# Reshaping a minibinder's interface with 3-isopropylmalate dehydratase

The starting design was an 87-residue minibinder that rested its second and third helices against the small subunit of 3-isopropylmalate dehydratase. Nothing was assayed; all structures and effects on binding were computed.

Target sequence: MGKIFRFGDDVNTDEIIPGRYNVTTDPKALAEHCFFEVRPDFSKTVKTGDFIVAGENFGCGSSREHAPIAIKASGVKAVIAKSFARIFYRNCINIGLPIMISDELYDLVQDGEEIEVNLKEGRINILKTGKDIRSQGFPEFILKIIDAGGIVNFLKNHDIGELEDGI

Starting binder: QFLSEEELEEMEELLEETEEDISEAREKGDKKLEKKAKKKGSKRLHKVARFIFKALKRMEGIPWSDEDHMIALRGLIIILNILLTLN

In silico complex, binder last:
Amino acid sequence: MGKIFRFGDDVNTDEIIPGRYNVTTDPKALAEHCFFEVRPDFSKTVKTGDFIVAGENFGCGSSREHAPIAIKASGVKAVIAKSFARIFYRNCINIGLPIMISDELYDLVQDGEEIEVNLKEGRINILKTGKDIRSQGFPEFILKIIDAGGIVNFLKNHDIGELEDGI
Amino acid sequence: QFLSEEELEEMEELLEETEEDISEAREKGDKKLEKKAKKKGSKRLHKVARFIFKALKRMEGIPWSDEDHMIALRGLIIILNILLTLN
């Protein structure tokens, strides 16, 4: 269970982490400035297990990994959006930041409301209404990458062949 | 650097070969050909994973620059694309 931080459409990577902070990849430093210019108290109010909920095209703009790192380091459990920029989506999977696609959630919740999410089942429960939503599920190999905390962490402890689901 | 440009180019070739083999088999609807293409793709996936593993060993104990991170991201995207193609 966690509180949602609701954003709109076309949230770009400079909004997630201003470009002047791209001089470092230190997760703590990036988290402290996450959404600094568009939601400046985010880093001070976000708690581990909270969620980002957004509209279309989340993570557009620059392809740099700094934005996904900032979000993951803030303690956000998952980002749930109607859609993601393709490179941003892949960067999130690569570092183990859970992301979910939901056409419905954005239009059913308000900022500060609480949800429960089961990442493995792709289920979202809106606590205020009791409504259950099914997200598009992840392939097993993506879940393994997320559970390991990213592809690099996976490869340190596992053989890449473990990610070949249909072979 | 994390990966040389030559290593990245070879990894990109392996991805392209995998995409081509799988796309051809699926376009023809030939399940025997697709199974063969997936076996070749699996060997290519393992080769690409070895480039990353060797890079991780080279960088052990060394602070990563921002350029090292960007290069690593390019390599990891190739791995993910091969996995998406095969699965």

On binder helix 2, Leu45, Ala49, Ile52 and Leu56 covered target Ile160, Leu155 and Val152, while the binder's Ser42 and His46 hydrogen-bonded to target Glu164. Helix 3 ran from polar contacts around target Thr25 and Arg64 to hydrophobic ones around target Phe141. Each design below was made from the best binder so far, the incumbent, and compared with it.

## 1. Ile77 to Gln

With Gln swapped in for Ile77, predicted binding ended up about level with the incumbent's. Ile had only grazed target Asn91 and Asn94. The new amide hydrogen-bonded to target Asn91, perhaps just repaying the cost of shedding its water, and was not kept.

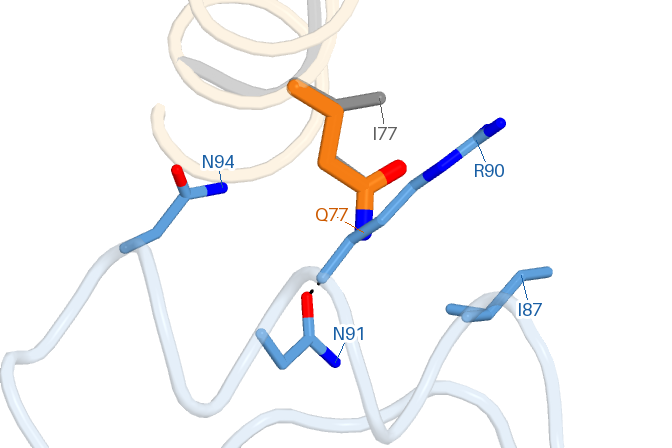
Ile77 to Gln, with the old side chain gray, the new one orange, and target residues including Asn91 and Asn94 blue. The close-ups each come from a single predicted structure, whose polar contacts are dashed; some don't hold up in repeat predictions, and the text doesn't count them.

## 2. Leu80 to Thr

In the model, Leu80 to Thr rendered the binder less sticky. Leu had lain against target Arg90 and Ile93, and the variant could not be placed reliably. A short, polar side chain probably suited their hydrocarbon surfaces poorly.

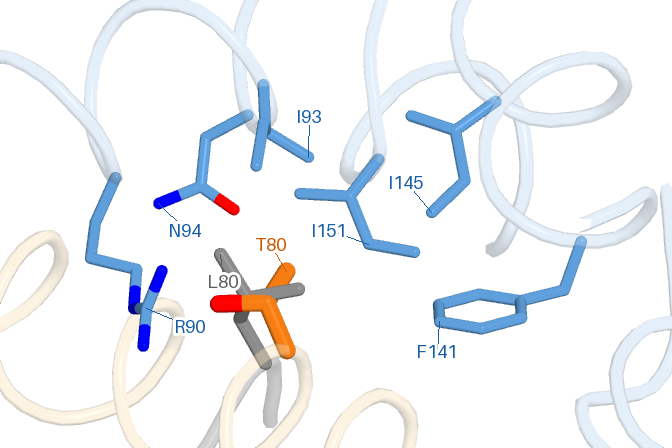
Leu80 to Thr beside target Arg90, Ile93 and Asn94.

## 3. Leu45 to Met

The Leu45 to Met variant's engagement with the target was predicted to fade. Leu had nestled against target Ile160 and Glu164. Met's position was uncertain, but its flexible chain may have fitted less snugly than branched Leu.

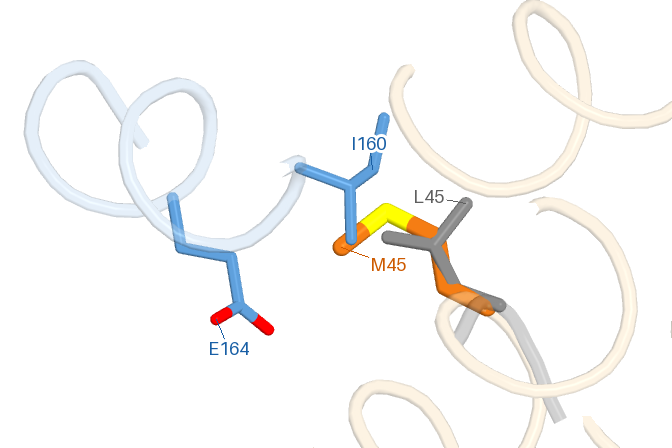
Leu45 to Met beside target Ile160 and Glu164.

## 4. Lys38 to Tyr and Leu80 to Val

On this prediction, Lys38 to Tyr with Leu80 to Val made little difference to binding. Lys had brushed target Ile167, whereas Tyr found no lasting partner. Val retained target Ile93 but not Arg90, and binder Leu86 parted from target Ile167. The mutations' separate effects were unresolved, and neither was kept.

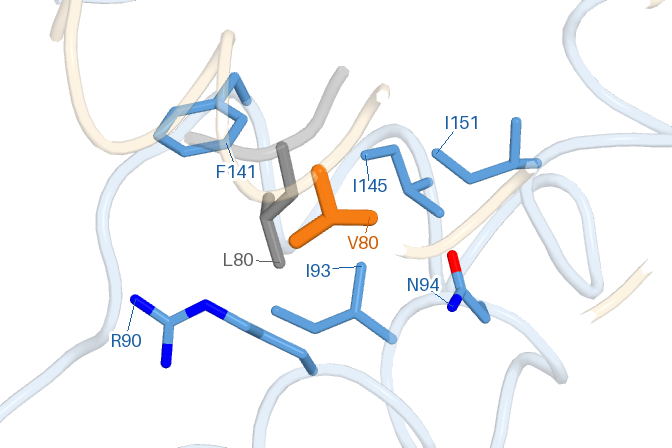
Leu80 to Val beside target Arg90, Ile93 and Ile151.

## 5. Leu45 to Trp

Compared with the incumbent, the binder carrying Leu45 to Trp showed a large loss of predicted affinity. No dependable pose emerged. The indole was probably too bulky for Leu's place against target Ile160 and Glu164.

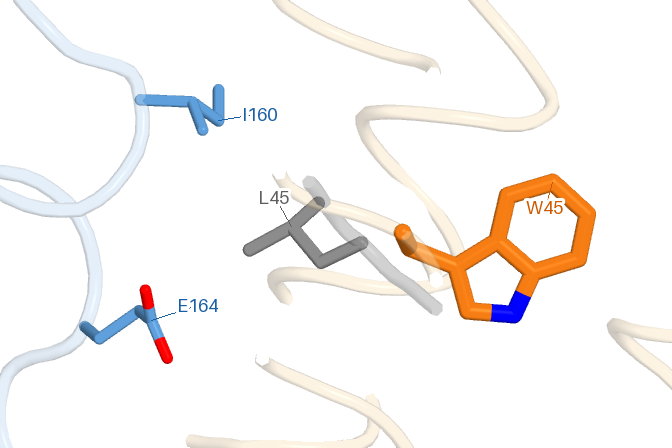
Leu45 to Trp, laid onto the earlier pose, with target Ile160 and Glu164.

## 6. His69 to Val and Leu80 to Val

Swapping in Val for both His69 and Leu80 gave a weaker predicted binder. Its placement was uncertain, but a Val side chain could not replace the histidine's hydrogen bonds to target Thr25 and Glu65. That loss may have contributed, though neither mutation was isolated here.

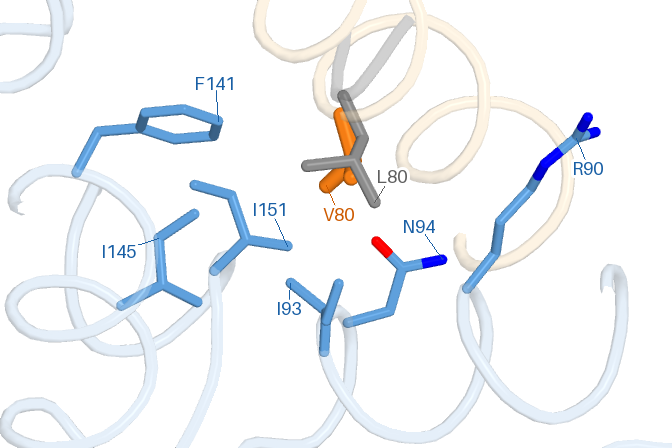
Leu80 to Val near target Arg90, Ile93 and Phe141.

## 7. Ile52 to Arg

As modelled, Ile52 to Arg left the binder far less sticky. Ile had made a hydrophobic contact with target Leu155. The variant lacked a reliable pose, plausibly because that surface offered nothing to compensate a charge.

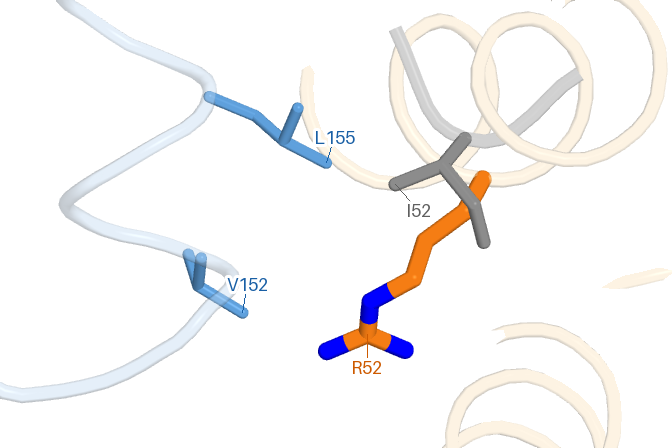
Ile52 to Arg beside target Val152 and Leu155.

## 8. Leu45 to Lys

The Leu45 to Lys variant's predicted engagement fell sharply. It could not be positioned with confidence, and charge was probably unwelcome against target Ile160. Together with Met and Trp, Lys suggested that both Leu's shape and its hydrophobicity mattered.

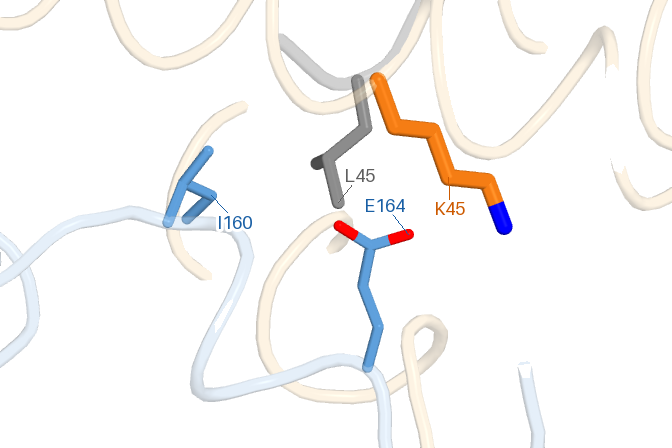
Leu45 to Lys, laid onto the earlier pose, with target Ile160 and Glu164.

## 9. His46 to Lys and Leu80 to Val

By prediction, His46 to Lys with Leu80 to Val made binding weaker. His had both leaned on target Ile160 and hydrogen-bonded to target Glu164. Lys may have filled that double role poorly, but the uncertain pose and paired mutations left the cause open.

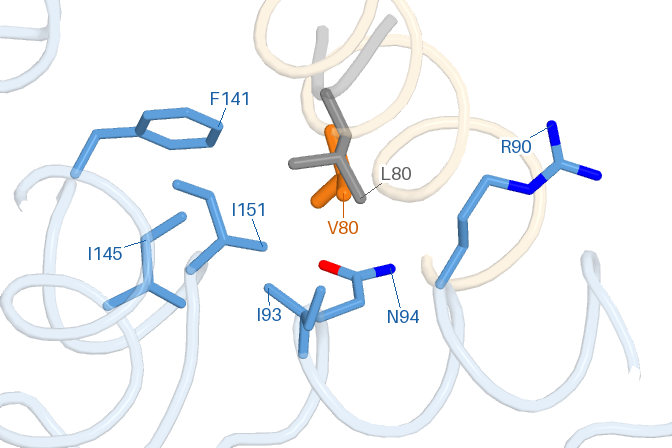
Leu80 to Val among target Arg90, Ile93 and Ile145.

## 10. Leu84 to Lys

Relative to the incumbent, the binder carrying Leu84 to Lys showed a steep drop in computed affinity. Leu had rested on target Phe141. No trustworthy pose emerged, but a charged group presumably covered that nonpolar ring poorly.

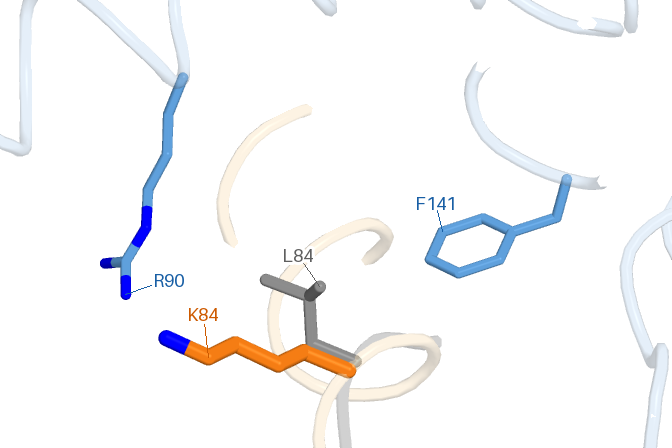
Leu84 to Lys, laid onto the earlier pose, with target Arg90 and Phe141.

## 11. Phe53 to Lys and Leu84 to Phe

With Phe53 to Lys and Leu84 to Phe swapped in, predicted binding ended up stronger. Phe53 had lacked a steady partner, whereas Lys lay against target Leu155. Phe84 kept target Phe141 and added target Arg90 and Ile142, suggesting that its ring filled this patch more fully. Nearby, binder Leu80 reached target Asn94. Either mutation could have supplied the gain, and both entered the new incumbent.

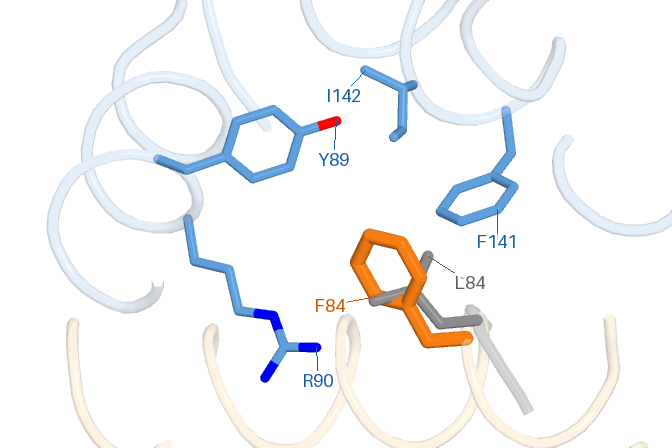
Leu84 to Phe among target Tyr89, Arg90, Phe141 and Ile142.

## 12. His69 to Phe and Asn81 to Tyr

In the model, His69 to Phe with Asn81 to Tyr rendered the binder much less sticky. His69 by now only skimmed target Thr25 and Glu65, but binder Asn81 hydrogen-bonded to target Arg90. Losing that bond or adding aromatic bulk might have been responsible; the pose was too uncertain to tell.

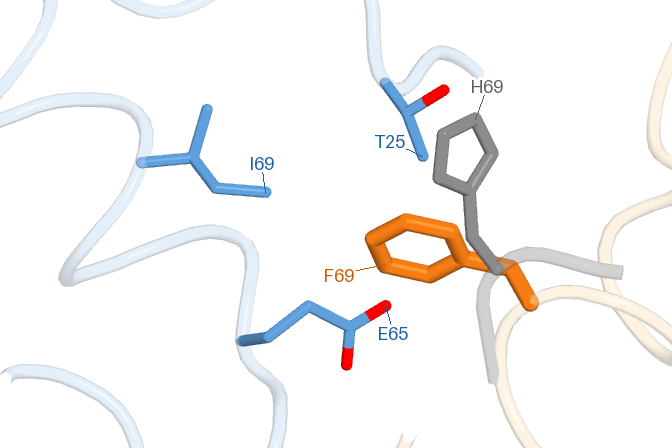
His69 to Phe beside target Thr25, Glu65 and Ile69.

## 13. Phe84 to Arg and Asn87 to Tyr

With Phe84 to Arg and Asn87 to Tyr, engagement was expected to fade greatly. Arg lost target Arg90 and Ile142 and scarcely reached target Phe141. At the binder's tail, Tyr kept target Ile167 but lost target Phe141. New hydrogen bonds elsewhere apparently could not offset uncovering this hydrophobic patch.

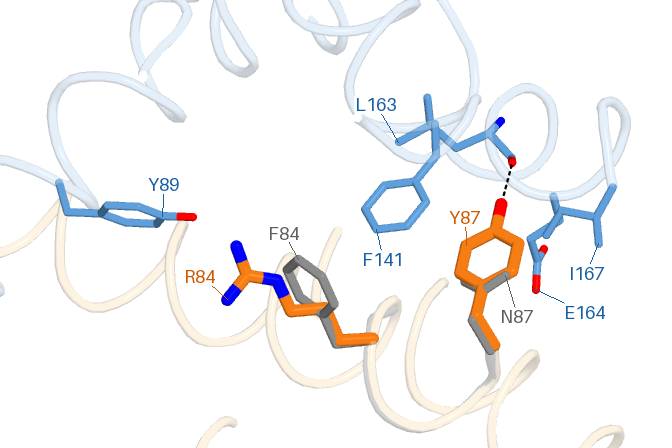
Phe84 to Arg and Asn87 to Tyr, the old binder laid onto the new pose, with target Tyr89, Phe141 and Ile167.

## 14. Leu80 to Val

On this prediction, Leu80 to Val alone made binding far stronger, and it was carried forward. Val gave up target Ile93 but retained target Arg90, Asn94 and Ile151. Binder Met70 gained target Thr25 and His66, and binder Ile77 gained target Asn94, although binder Leu56 lost target Val152.

The smaller side chain may have let helix 3 settle closer without introducing Thr's polarity. Earlier Val80 designs had carried second mutations and lacked Lys53 and Phe84; either difference could explain why they showed no benefit.

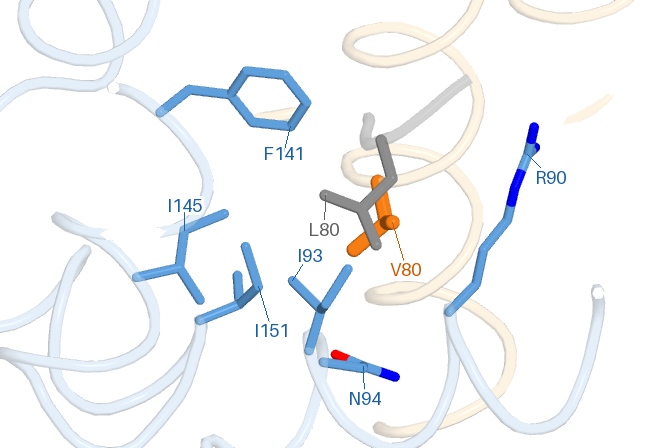
Leu80 to Val beside target Arg90, Asn94 and Ile151.

## 15. Leu76 to Gly

Against the incumbent, the binder carrying Leu76 to Gly showed a gain in predicted affinity. Leu had pressed on target Ile151 and Val152, which Gly hardly reached. However, binder Ala49 and Leu56 now met target Leu155, and Leu56 recovered target Val152. Gly usually destabilizes helices, but removing bulk here perhaps let helix 2 seat better. This design became the incumbent.

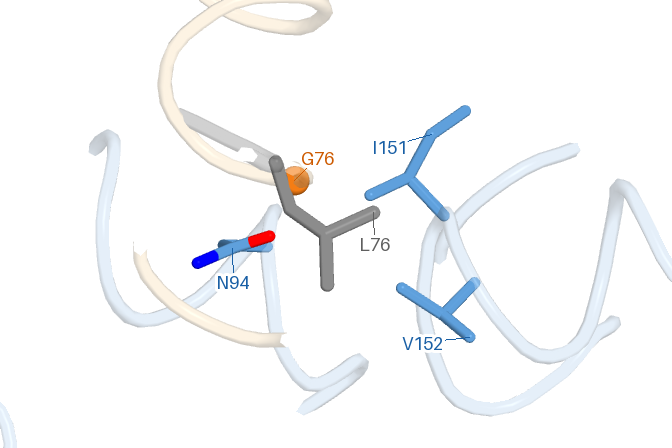
Leu76 to Gly beside target Asn94, Ile151 and Val152.

## 16. Ala49 to Met and Ile79 to Arg

Swapping in Met for Ala49 and Arg for Ile79 gave a far weaker predicted binder. Ala had tucked against target Leu155 and Ile160, and Ile against target Ile151. Crowding and buried charge were both plausible causes, but no reliable pose distinguished them.

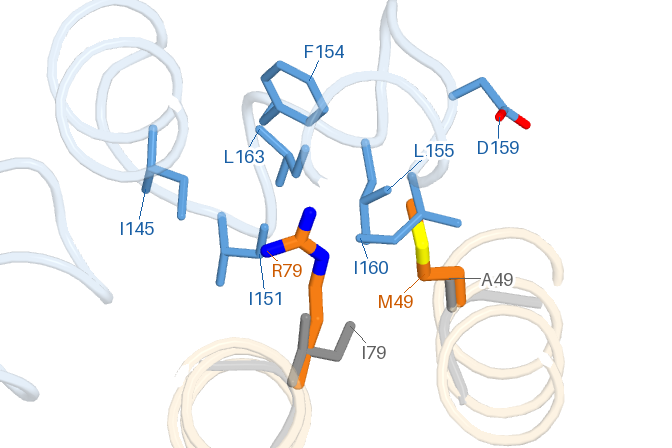
Ala49 to Met and Ile79 to Arg, laid onto the earlier pose, with target Ile151, Leu155 and Ile160.

## 17. Leu73 to Ile

As modelled, Leu73 to Ile left the binder about as sticky as before. Ile preserved the contacts with target Glu65 and Asn94 and added target Ile69 and Ile95. Binder Asp66, however, lost its hydrogen bond to target Thr24 and approached the like charge of target Asp26. These effects may have cancelled, and Leu stayed.

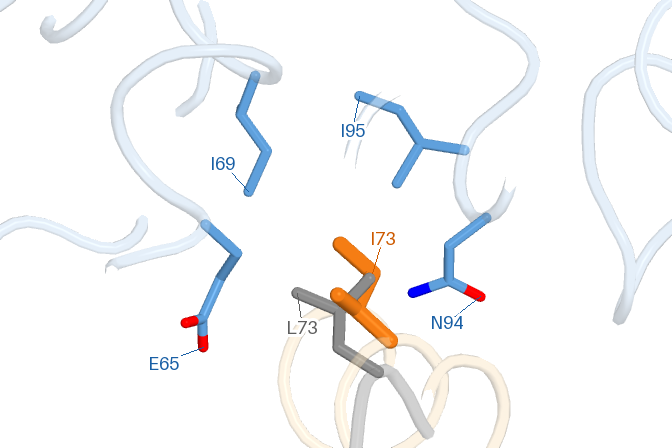
Leu73 to Ile among target Glu65, Ile69, Asn94 and Ile95.

## 18. Ser42 to Ile and Ile77 to Asn

With Ser42 to Ile and Ile77 to Asn, predicted engagement remained roughly steady. Position 42 exchanged a hydrogen bond to target Glu164 for packing against target Ile167. Position 77 exchanged packing against target Arg90 and Asn94 for a hydrogen bond to target Asn91. The trades seemingly balanced, and the incumbent stood.

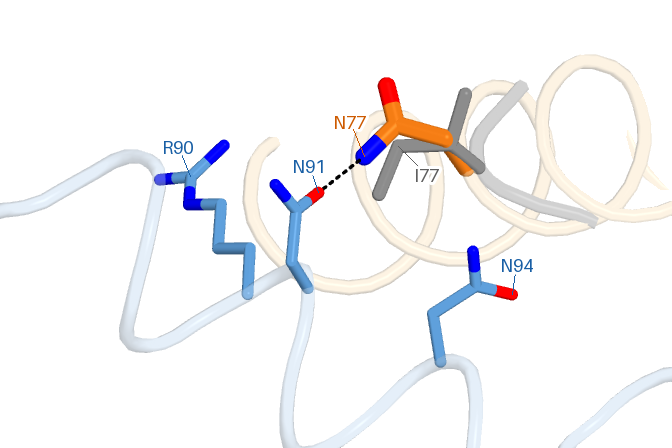
Ile77 to Asn beside target Arg90, Asn91 and Asn94.

## What the target wants from a binder

Design 15 was the best overall, combining Phe53 to Lys, Leu76 to Gly, Leu80 to Val and Leu84 to Phe. It had a confidently modelled interface and far better predicted binding than the start.

Final binder: QFLSEEELEEMEELLEETEEDISEAREKGDKKLEKKAKKKGSKRLHKVARFIKKALKRMEGIPWSDEDHMIALRGGIIIVNILFTLN

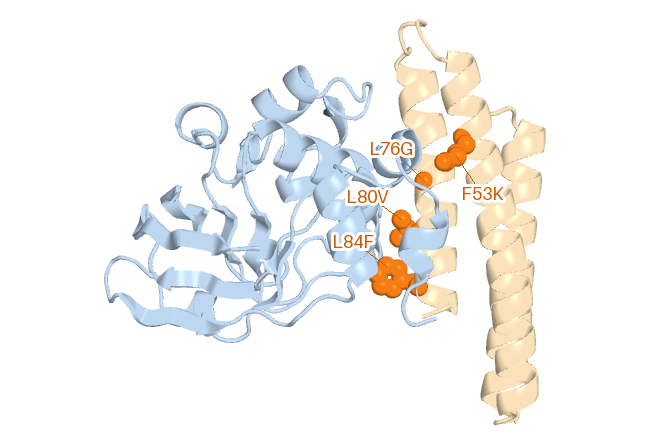
The final complex, with the target pale blue, the binder pale orange and side chains differing from the start as orange spheres.

On binder helix 2, the predictions favored compact hydrophobic residues, Leu45, Ala49 and Ile52, against target Leu155 and Ile160. Binder Ser42 and His46 supplied hydrogen bonds to target Glu164, and binder Lys53 bonded to the backbone of target His158.

On helix 3, they favored Gly at 76, small nonpolar Val at 80, and a hydrophobic residue at 84 over target Phe141, although Phe's benefit was never separated from that of binder Lys53. Binder Ile79 covered target Ile151, and binder Asn81 hydrogen-bonded to target Arg90.

The predictions argued against positive charge at binder positions 45, 52 and 84, longer or bulkier side chains at 45, and Thr at 80. Added contacts did not guarantee improvement; the fit of both helices together appeared to matter more.